# Single replacements in a nanobody modelled against tRNA-specific adenosine deaminase

The starting design, a 118-residue nanobody (VHH), was modelled lying across a largely helical surface of tRNA-specific adenosine deaminase from Candidatus Hamiltonella defensa. All structures and outcomes here came from computation, and none from an assay.

Target sequence: MNIKTLPAPDSELDHHYWMRHALSLAEQAQASGEVPIGAVVVVNNQSIGEGWNQSVMCHDPTAHAEIIALRQAGRHQKNYRLVNATLYVTLEPCMMCVGAIMHSRIRGLVYGAPDPKKGGVAFLTRMMNIQVKRIDIKTDVLSQTCSRMLVDFFQQRRREQKAQVLKK

Starting nanobody: QVQLVESGGGLVQAGGSLRLSCAASGSSLSILLYGWYRQAPGKQRDFLAVIYSGGSTDYADSVKGRFTISRDNAKNTAYLQMNSLKVEDTAVYYCAAKLPGRPAQDYWGQGTQVTVSS

Here is the predicted structure of the unmutated complex.
């Protein structure tokens, strides 16, 4: 029996709650040796789509957390238009995922850690102005935790690569 | 199929300490996170703390510095160490756990009463 919808009675989304949910999905990616990025699509304070990074496991360069979550949400709603939904993702979406977000007509985007090298939100903002669209964007939700999970993953990867070289 | 059982609640004087435990039981336990929440009479359930499988933690501002969440994966148990308790900490305390699934599955315990007297 689940009672996790109890935080839903107030009038506002609890962004920290849903980012913690996305972080738990990021942990699943990390457990599979993937970059720890998680995403959840939320409507009426309920998860309708969940994803974590699976690019290596699926041999699919498009298998980002956001894409997987949006696909599940579309199947759940039987509609690619997710107009009342909010996407939570642990890392700033890249250019590809920004394109998917725009196609989904999603109402809100919430992300944790910035990605200065590969982030696409500046592009999303520009396209919103050109197309006269409004997506509510909130940044830095649990940003330290989201960033630390990524840093720890890459540090572990470097240690593993160093150990592999020493065995040769 | 997963059951969470909280323990360690009770009556304590303000300034005191309590340690809550949350024992998870069932088959195929691969717990992604544990969370602690509380609910006072007439109020919404409040988030307190979370611990992820990798050991990262987050806390509500109201308890940061006073409460510490930990987990023992060998025992499938989470703990909440509560120090410097205040009367306003009086509530029913709930443990939650998230397990893998499609979607990920959330489980809740029955709650344990904590009462802080002045």
């Amino acid at each position: 029996m689940n009672i996790k919808t109890l935080p839903a009675p107030d009038s506002e989304l609890d962004h920290h709650y849903w980012m913690r949910h996305a972080l738990s999905l990021a942990e699943q990616a990390q457990a599979s040796g993937e970059v720890p990025i998680g995403a959840v699509v939320v409507v009426n304070n309920q998860s309708i789509g969940e994803g974590w990074n699976q690019s290596v496991m699926c041999h699919d360069p498009t298998a980002h957390a956001e894409i997987i979550a949006l696909r599940q949400a579309g199947r759940h709603q039987k509609n690619y238009r997710l107009v009342n939904a909010t996407l939570y993702v642990t890392l700033e979406p890249c250019m590809m995922c920004v394109g998917a977000i725009m196609h989904s007509r999603i109402r809100g985007l919430v992300y944790g850690a910035p990605d200065p090298k590969k982030g696409g939100v500046a592009f999303l903002t520009r396209m919103m102005n050109i197309q006269v669209k409004r997506i509510d964007i909130k940044t830095d939700v649990l940003s330290q935790t989201c960033s630390r999970m990524l840093v720890d993953f890459f540090q572990q990867r470097r240690r593993e690569q160093k150990a592999q070289v020493l065995k040769k | 199929q997963v059951q969470l059982v909280e323990s360690g609640g009770g009556l304590v004087q303000a300034g005191g300490s309590l340690r809550l435990s949350c024992a998870a039981s069932g088959s195929s336990l691969s717990i992604l996170l544990y969370g602690w929440y509380r609910q006072a009479p007439g109020k919404q359930r409040d988030f307190l703390a979370v611990i992820y499988s990798g050991g990262s933690t987050d806390y509500a501002d109201s308890v940061k510095g006073r409460f510490t969440i930990s987990r023992d994966n060998a025992k499938n148990t989470a703990y909440l160490q509560m120090n410097s308790l205040k009367v306003e900490d009086t509530a029913v305390y709930y443990c939650a756990a998230k397990l893998p699934g499609r979607p990920a599955q959330d489980y809740w315990g029955q709650g344990t009463q904590v009462t802080v007297s002045s």

Numbering runs sequentially along each chain and follows no antibody scheme. Target residues are marked as such, and all others belong to the nanobody.

In CDR1, L32 and L33 rested on target S24, with L32 also reaching target Q28. In CDR2, V50 met target R20, Y52 covered target L23, E27 and T145, and S53 and D58 hydrogen-bonded to target E27 and T145, respectively. CDR3 bonded to target H21 through K98 and to target E50 through the A104 backbone. Framework F47 lay against target R20, while R45 and W108 touched the target's N-terminal segment.

Each variant carried one replacement and was compared with the template, meaning the best design up to that point.

## 1. L33F

The CDR1 leucine resting on target S24 was replaced with phenylalanine. The variant ranked far lower and had no reliable pose. A rigid ring may have been too bulky so close to the target helix.

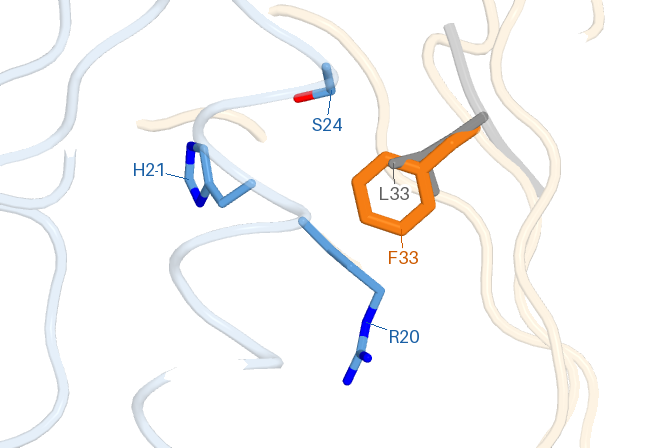
L33F near target R20, H21 and S24, with the old side chain gray, the new one orange and target residues blue. The close-ups each come from a single predicted structure, whose polar contacts are dashed; the description keeps to bonds found in a majority of the models.

## 2. S53T

S53 in CDR2, hydrogen-bonded to target E27, became threonine. This was predicted to be harmful, and the placement became uncertain. Threonine retains a hydroxyl, so its added methyl branch was the likely difficulty.

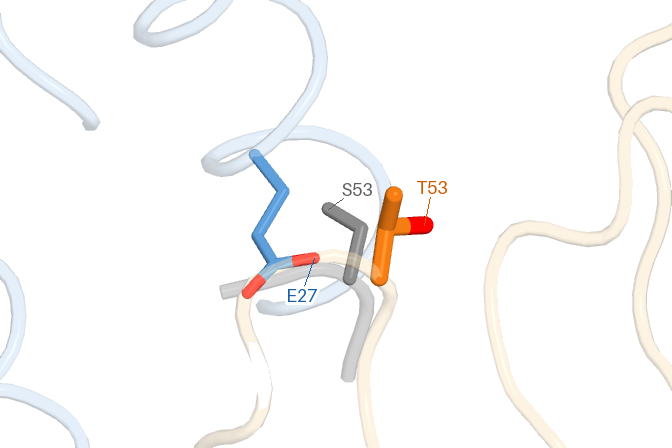
S53T beside target E27.

## 3. K98Q

Glutamine replaced the CDR3 lysine that lay along target H21 and hydrogen-bonded to it. The ranking fell sharply, with no dependable binding mode. The shorter, neutral side chain perhaps could not reproduce lysine's reach or charge.

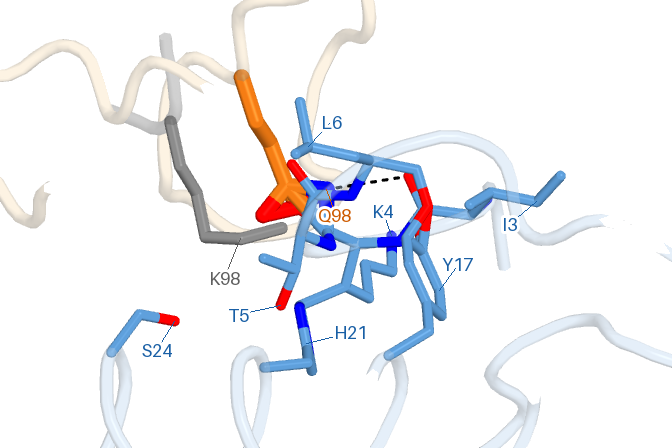
K98Q with target residues including Y17, H21 and S24.

## 4. D106S

D106 in CDR3, which only grazed target Y17, was changed to serine. The variant ranked lower and could not be placed with confidence. So marginal a contact did not explain the loss, although the aspartate may have supported the loop's shape.

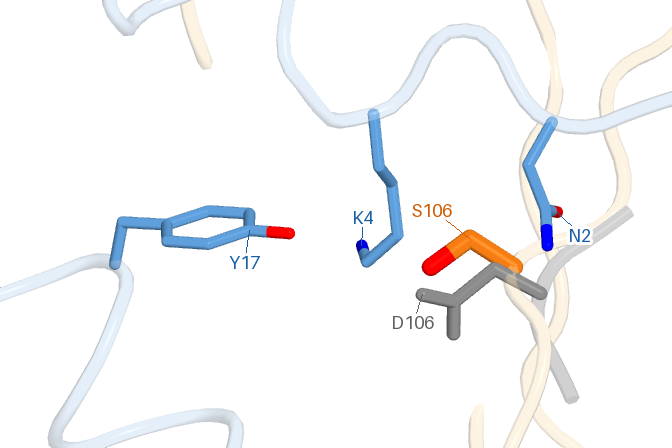
D106S laid onto the template's pose, near target N2, K4 and Y17.

## 5. S56I

Isoleucine took the place of S56, a CDR2 residue in faint contact with target R148. The variant ranked far higher and became the template. I56 nestled against target R148 and M149, while D106 and W108 gained contact with target L6. The methionine and the arginine's aliphatic stem probably offered a nonpolar patch that serine was too small and polar to cover.

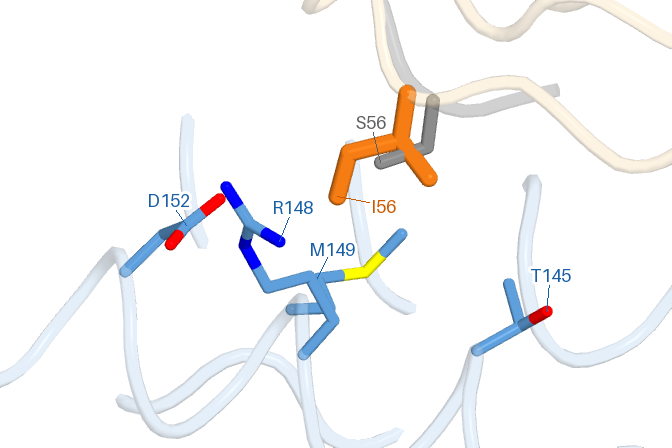
S56I among target T145, R148, M149 and D152.

## 6. Y52D

Y52, which lay over target L23 and E27 in the new template, was replaced with aspartate. The replacement was predicted to be very harmful. The nanobody adopted a different pose, in which D52 contacted and hydrogen-bonded to target H16 and formed a salt bridge with target R20. These polar contacts apparently could not make up for losing the ring and the original fit.

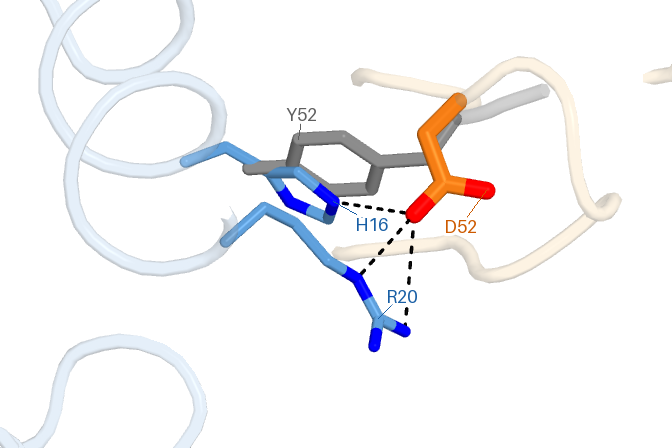
Y52D near target H16 and R20, with the old binder laid onto the new pose.

## 7. A104P

A104 in CDR3, whose backbone hydrogen-bonded to target E50, became proline. This variant ranked far below the template. The pose shifted, bringing P104 against target L25 and Q28. New contacts by Y37, Q44 and K98 came with the loss of those from L32 to target S24, V50 to target R20 and G54 to target E27. Proline lacks an amide hydrogen and restricts the backbone, which plausibly broke the link to target E50.

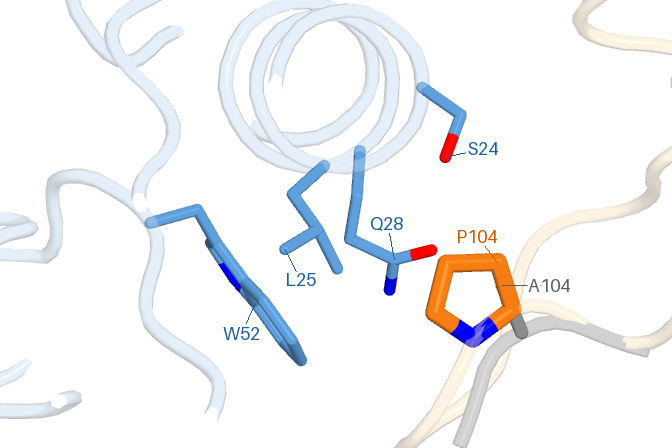
A104P near target S24, L25 and Q28, with the old binder laid onto the new pose.

## 8. Y52E

Glutamate was substituted for the tyrosine covering target L23 and E27. A large drop in rank followed, and no trustworthy pose emerged. Like aspartate, glutamate removed the ring and introduced a negative charge, probably a poor match for a leucine and another carboxylate.

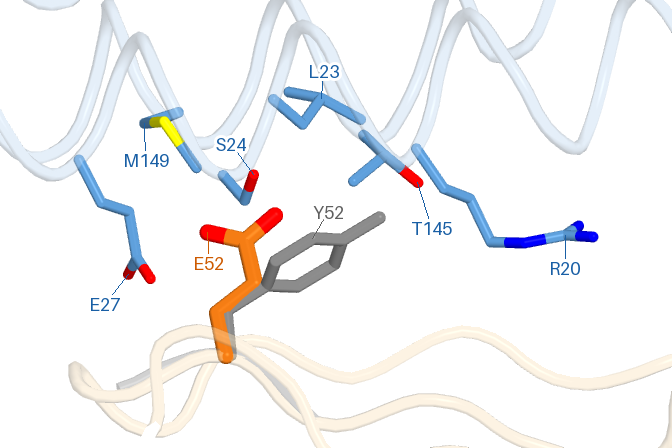
Y52E laid onto the template's pose, with target residues including L23 and E27.

## 9. D58N

D58 in CDR2, the hydrogen-bond partner of target T145, was changed to asparagine. Despite the similar shape, this was predicted to be strongly harmful and left the pose unresolved. The charged carboxylate may have been a better acceptor for the threonine hydroxyl than a neutral amide.

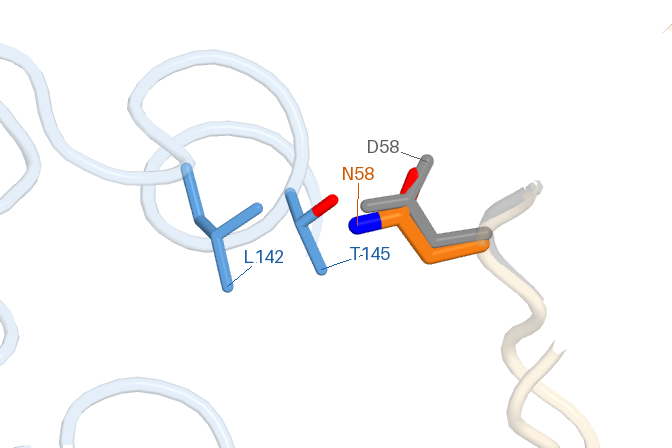
D58N laid onto the template's pose, near target L142 and T145.

## 10. L32F

Phenylalanine replaced L32, which sat against target S24 and Q28. The variant ranked lower. F32 kept both partners, but the G54 backbone bond to target E27 and the D106 contact with target L6 disappeared. The larger ring may have nudged the nanobody out of its close fit.

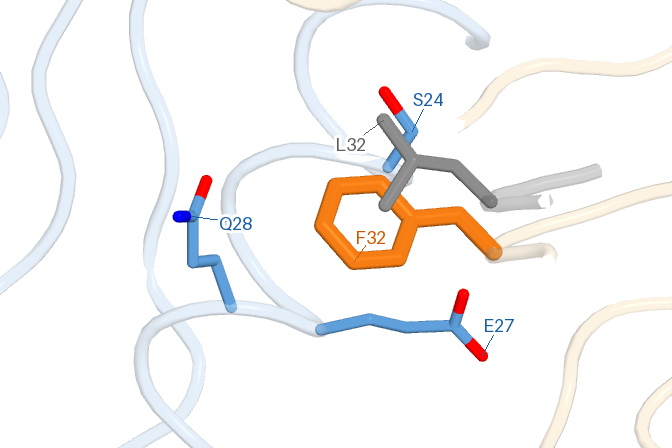
L32F beside target S24, E27 and Q28.

## 11. Y52H

The tyrosine on target L23 and E27 was exchanged for histidine. The variant ranked much lower, and its placement was unreliable. Because histidine is aromatic and usually neutral, negative charge alone could not account for all three losses here. The broad tyrosine ring itself seemed to matter.

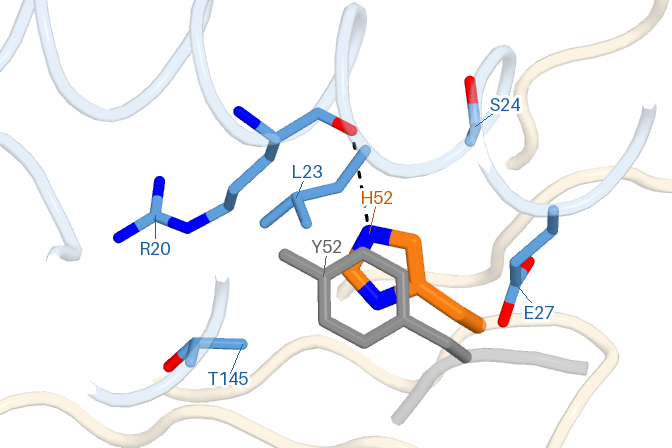
Y52H with target R20, L23, S24, E27 and T145.

## 12. G54S

G54 in CDR2, bonded through its backbone to target E27, became serine. The replacement was predicted to be helpful and was carried forward alongside S56I. S54 preserved the backbone bond and added a side-chain hydrogen bond to the same glutamate. A small hydroxyl donor evidently suited that carboxylate.

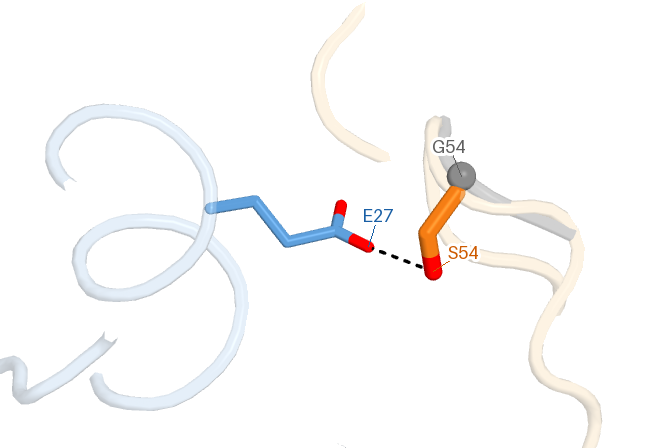
G54S beside target E27.

## 13. A104S

Serine replaced A104, the residue whose backbone engaged target E50. This variant ranked below the template. S104 kept the backbone bond and made an additional hydrogen bond to target E50, so the contacts did not explain the decline. An extra bond was no guarantee of a higher rank.

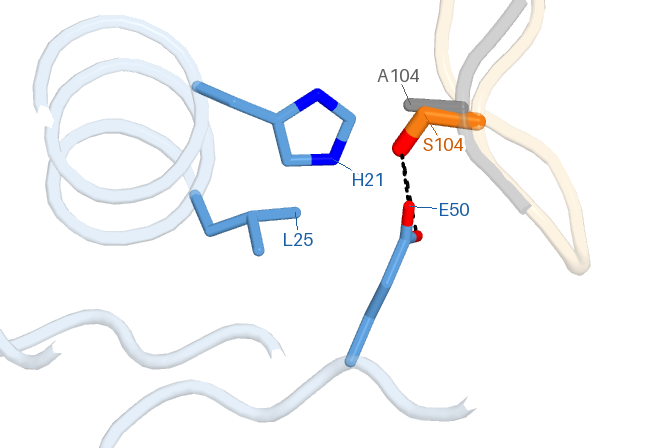
A104S near target H21, L25 and E50.

## 14. S53A

S53, which bonded to target E27 through both backbone and side chain, was trimmed to alanine. The variant ranked higher and became the template. A53 retained only the backbone bond. With S54 already serving target E27, a second hydroxyl may have been unnecessary, although alanine was never tried without S54. Together with the threonine result, this suggested that small size mattered more than polarity here.

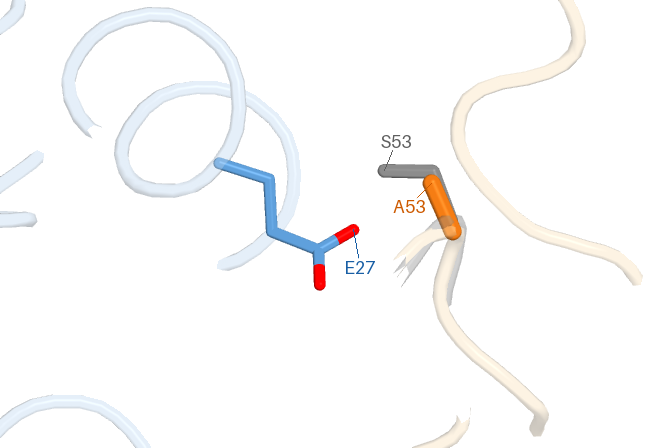
S53A beside target E27.

## 15. K98L

K98, by now hydrogen-bonded to both target Y17 and H21 while resting on the histidine, was replaced with leucine. The change was predicted to be harmful. L98 still touched target H21 but made neither bond. L33 and Y52 gained contact with target R20, whereas I56 lost target R148. As with glutamine, the result pointed to a need for lysine's long reach and charged tip.

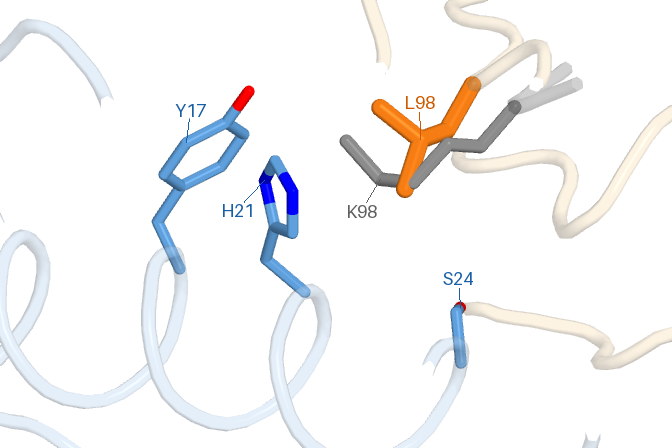
K98L near target Y17, H21 and S24.

## 16. I56L

I56, seated on target R148 and M149, was changed to its isomer leucine. This was predicted to be harmless, ranking about level with the template, which was retained. L56 met the same two residues, suggesting that nonpolar bulk counted for more than the branching pattern.

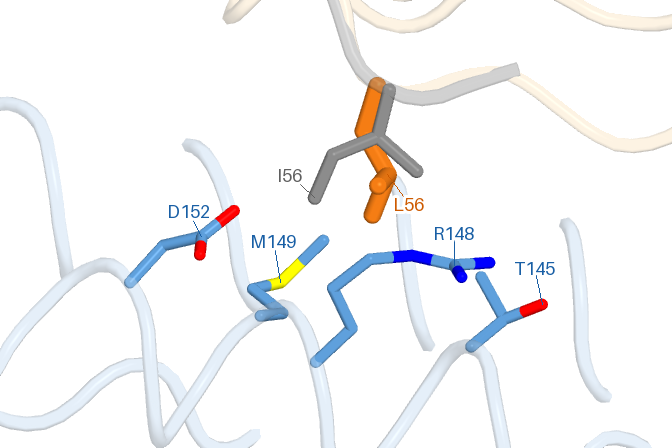
I56L among target T145, R148, M149 and D152.

## The final design and the target's preferences

The best design combined S53A, G54S and S56I, all in CDR2. It ranked far above the start, and its interface was predicted with confidence. In that model, P103 also rested on target E50, and D106 hydrogen-bonded to target Y17.

Final nanobody: QVQLVESGGGLVQAGGSLRLSCAASGSSLSILLYGWYRQAPGKQRDFLAVIYASGITDYADSVKGRFTISRDNAKNTAYLQMNSLKVEDTAVYYCAAKLPGRPAQDYWGQGTQVTVSS

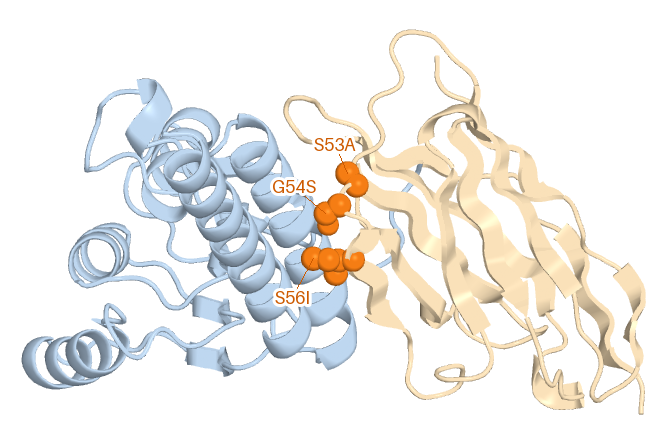
The final complex, with the target pale blue, the nanobody pale orange and side chains differing from the start as orange spheres.

The predictions favored a CDR2 fitted closely to the target's helices: tyrosine at 52 over target L23 and E27, isoleucine or leucine at 56 on target R148 and M149, and aspartate at 58 for target T145. Target E27 was best served by backbone bonds from positions 53 and 54, with alanine at the first and serine at the second. In CDR3, the models preferred lysine at 98 for target Y17 and H21, alanine at 104 with its backbone available to target E50, and aspartate over serine at 106. Leucines at 32 and 33 suited the surface around target S24. F47 and V50 remained against target R20 but were never varied.

The predictions argued against phenylalanine at 32 or 33, acidic residues or histidine at 52, threonine at 53, proline or serine at 104, and neutral replacements for the charged residues at 58, 98 and 106.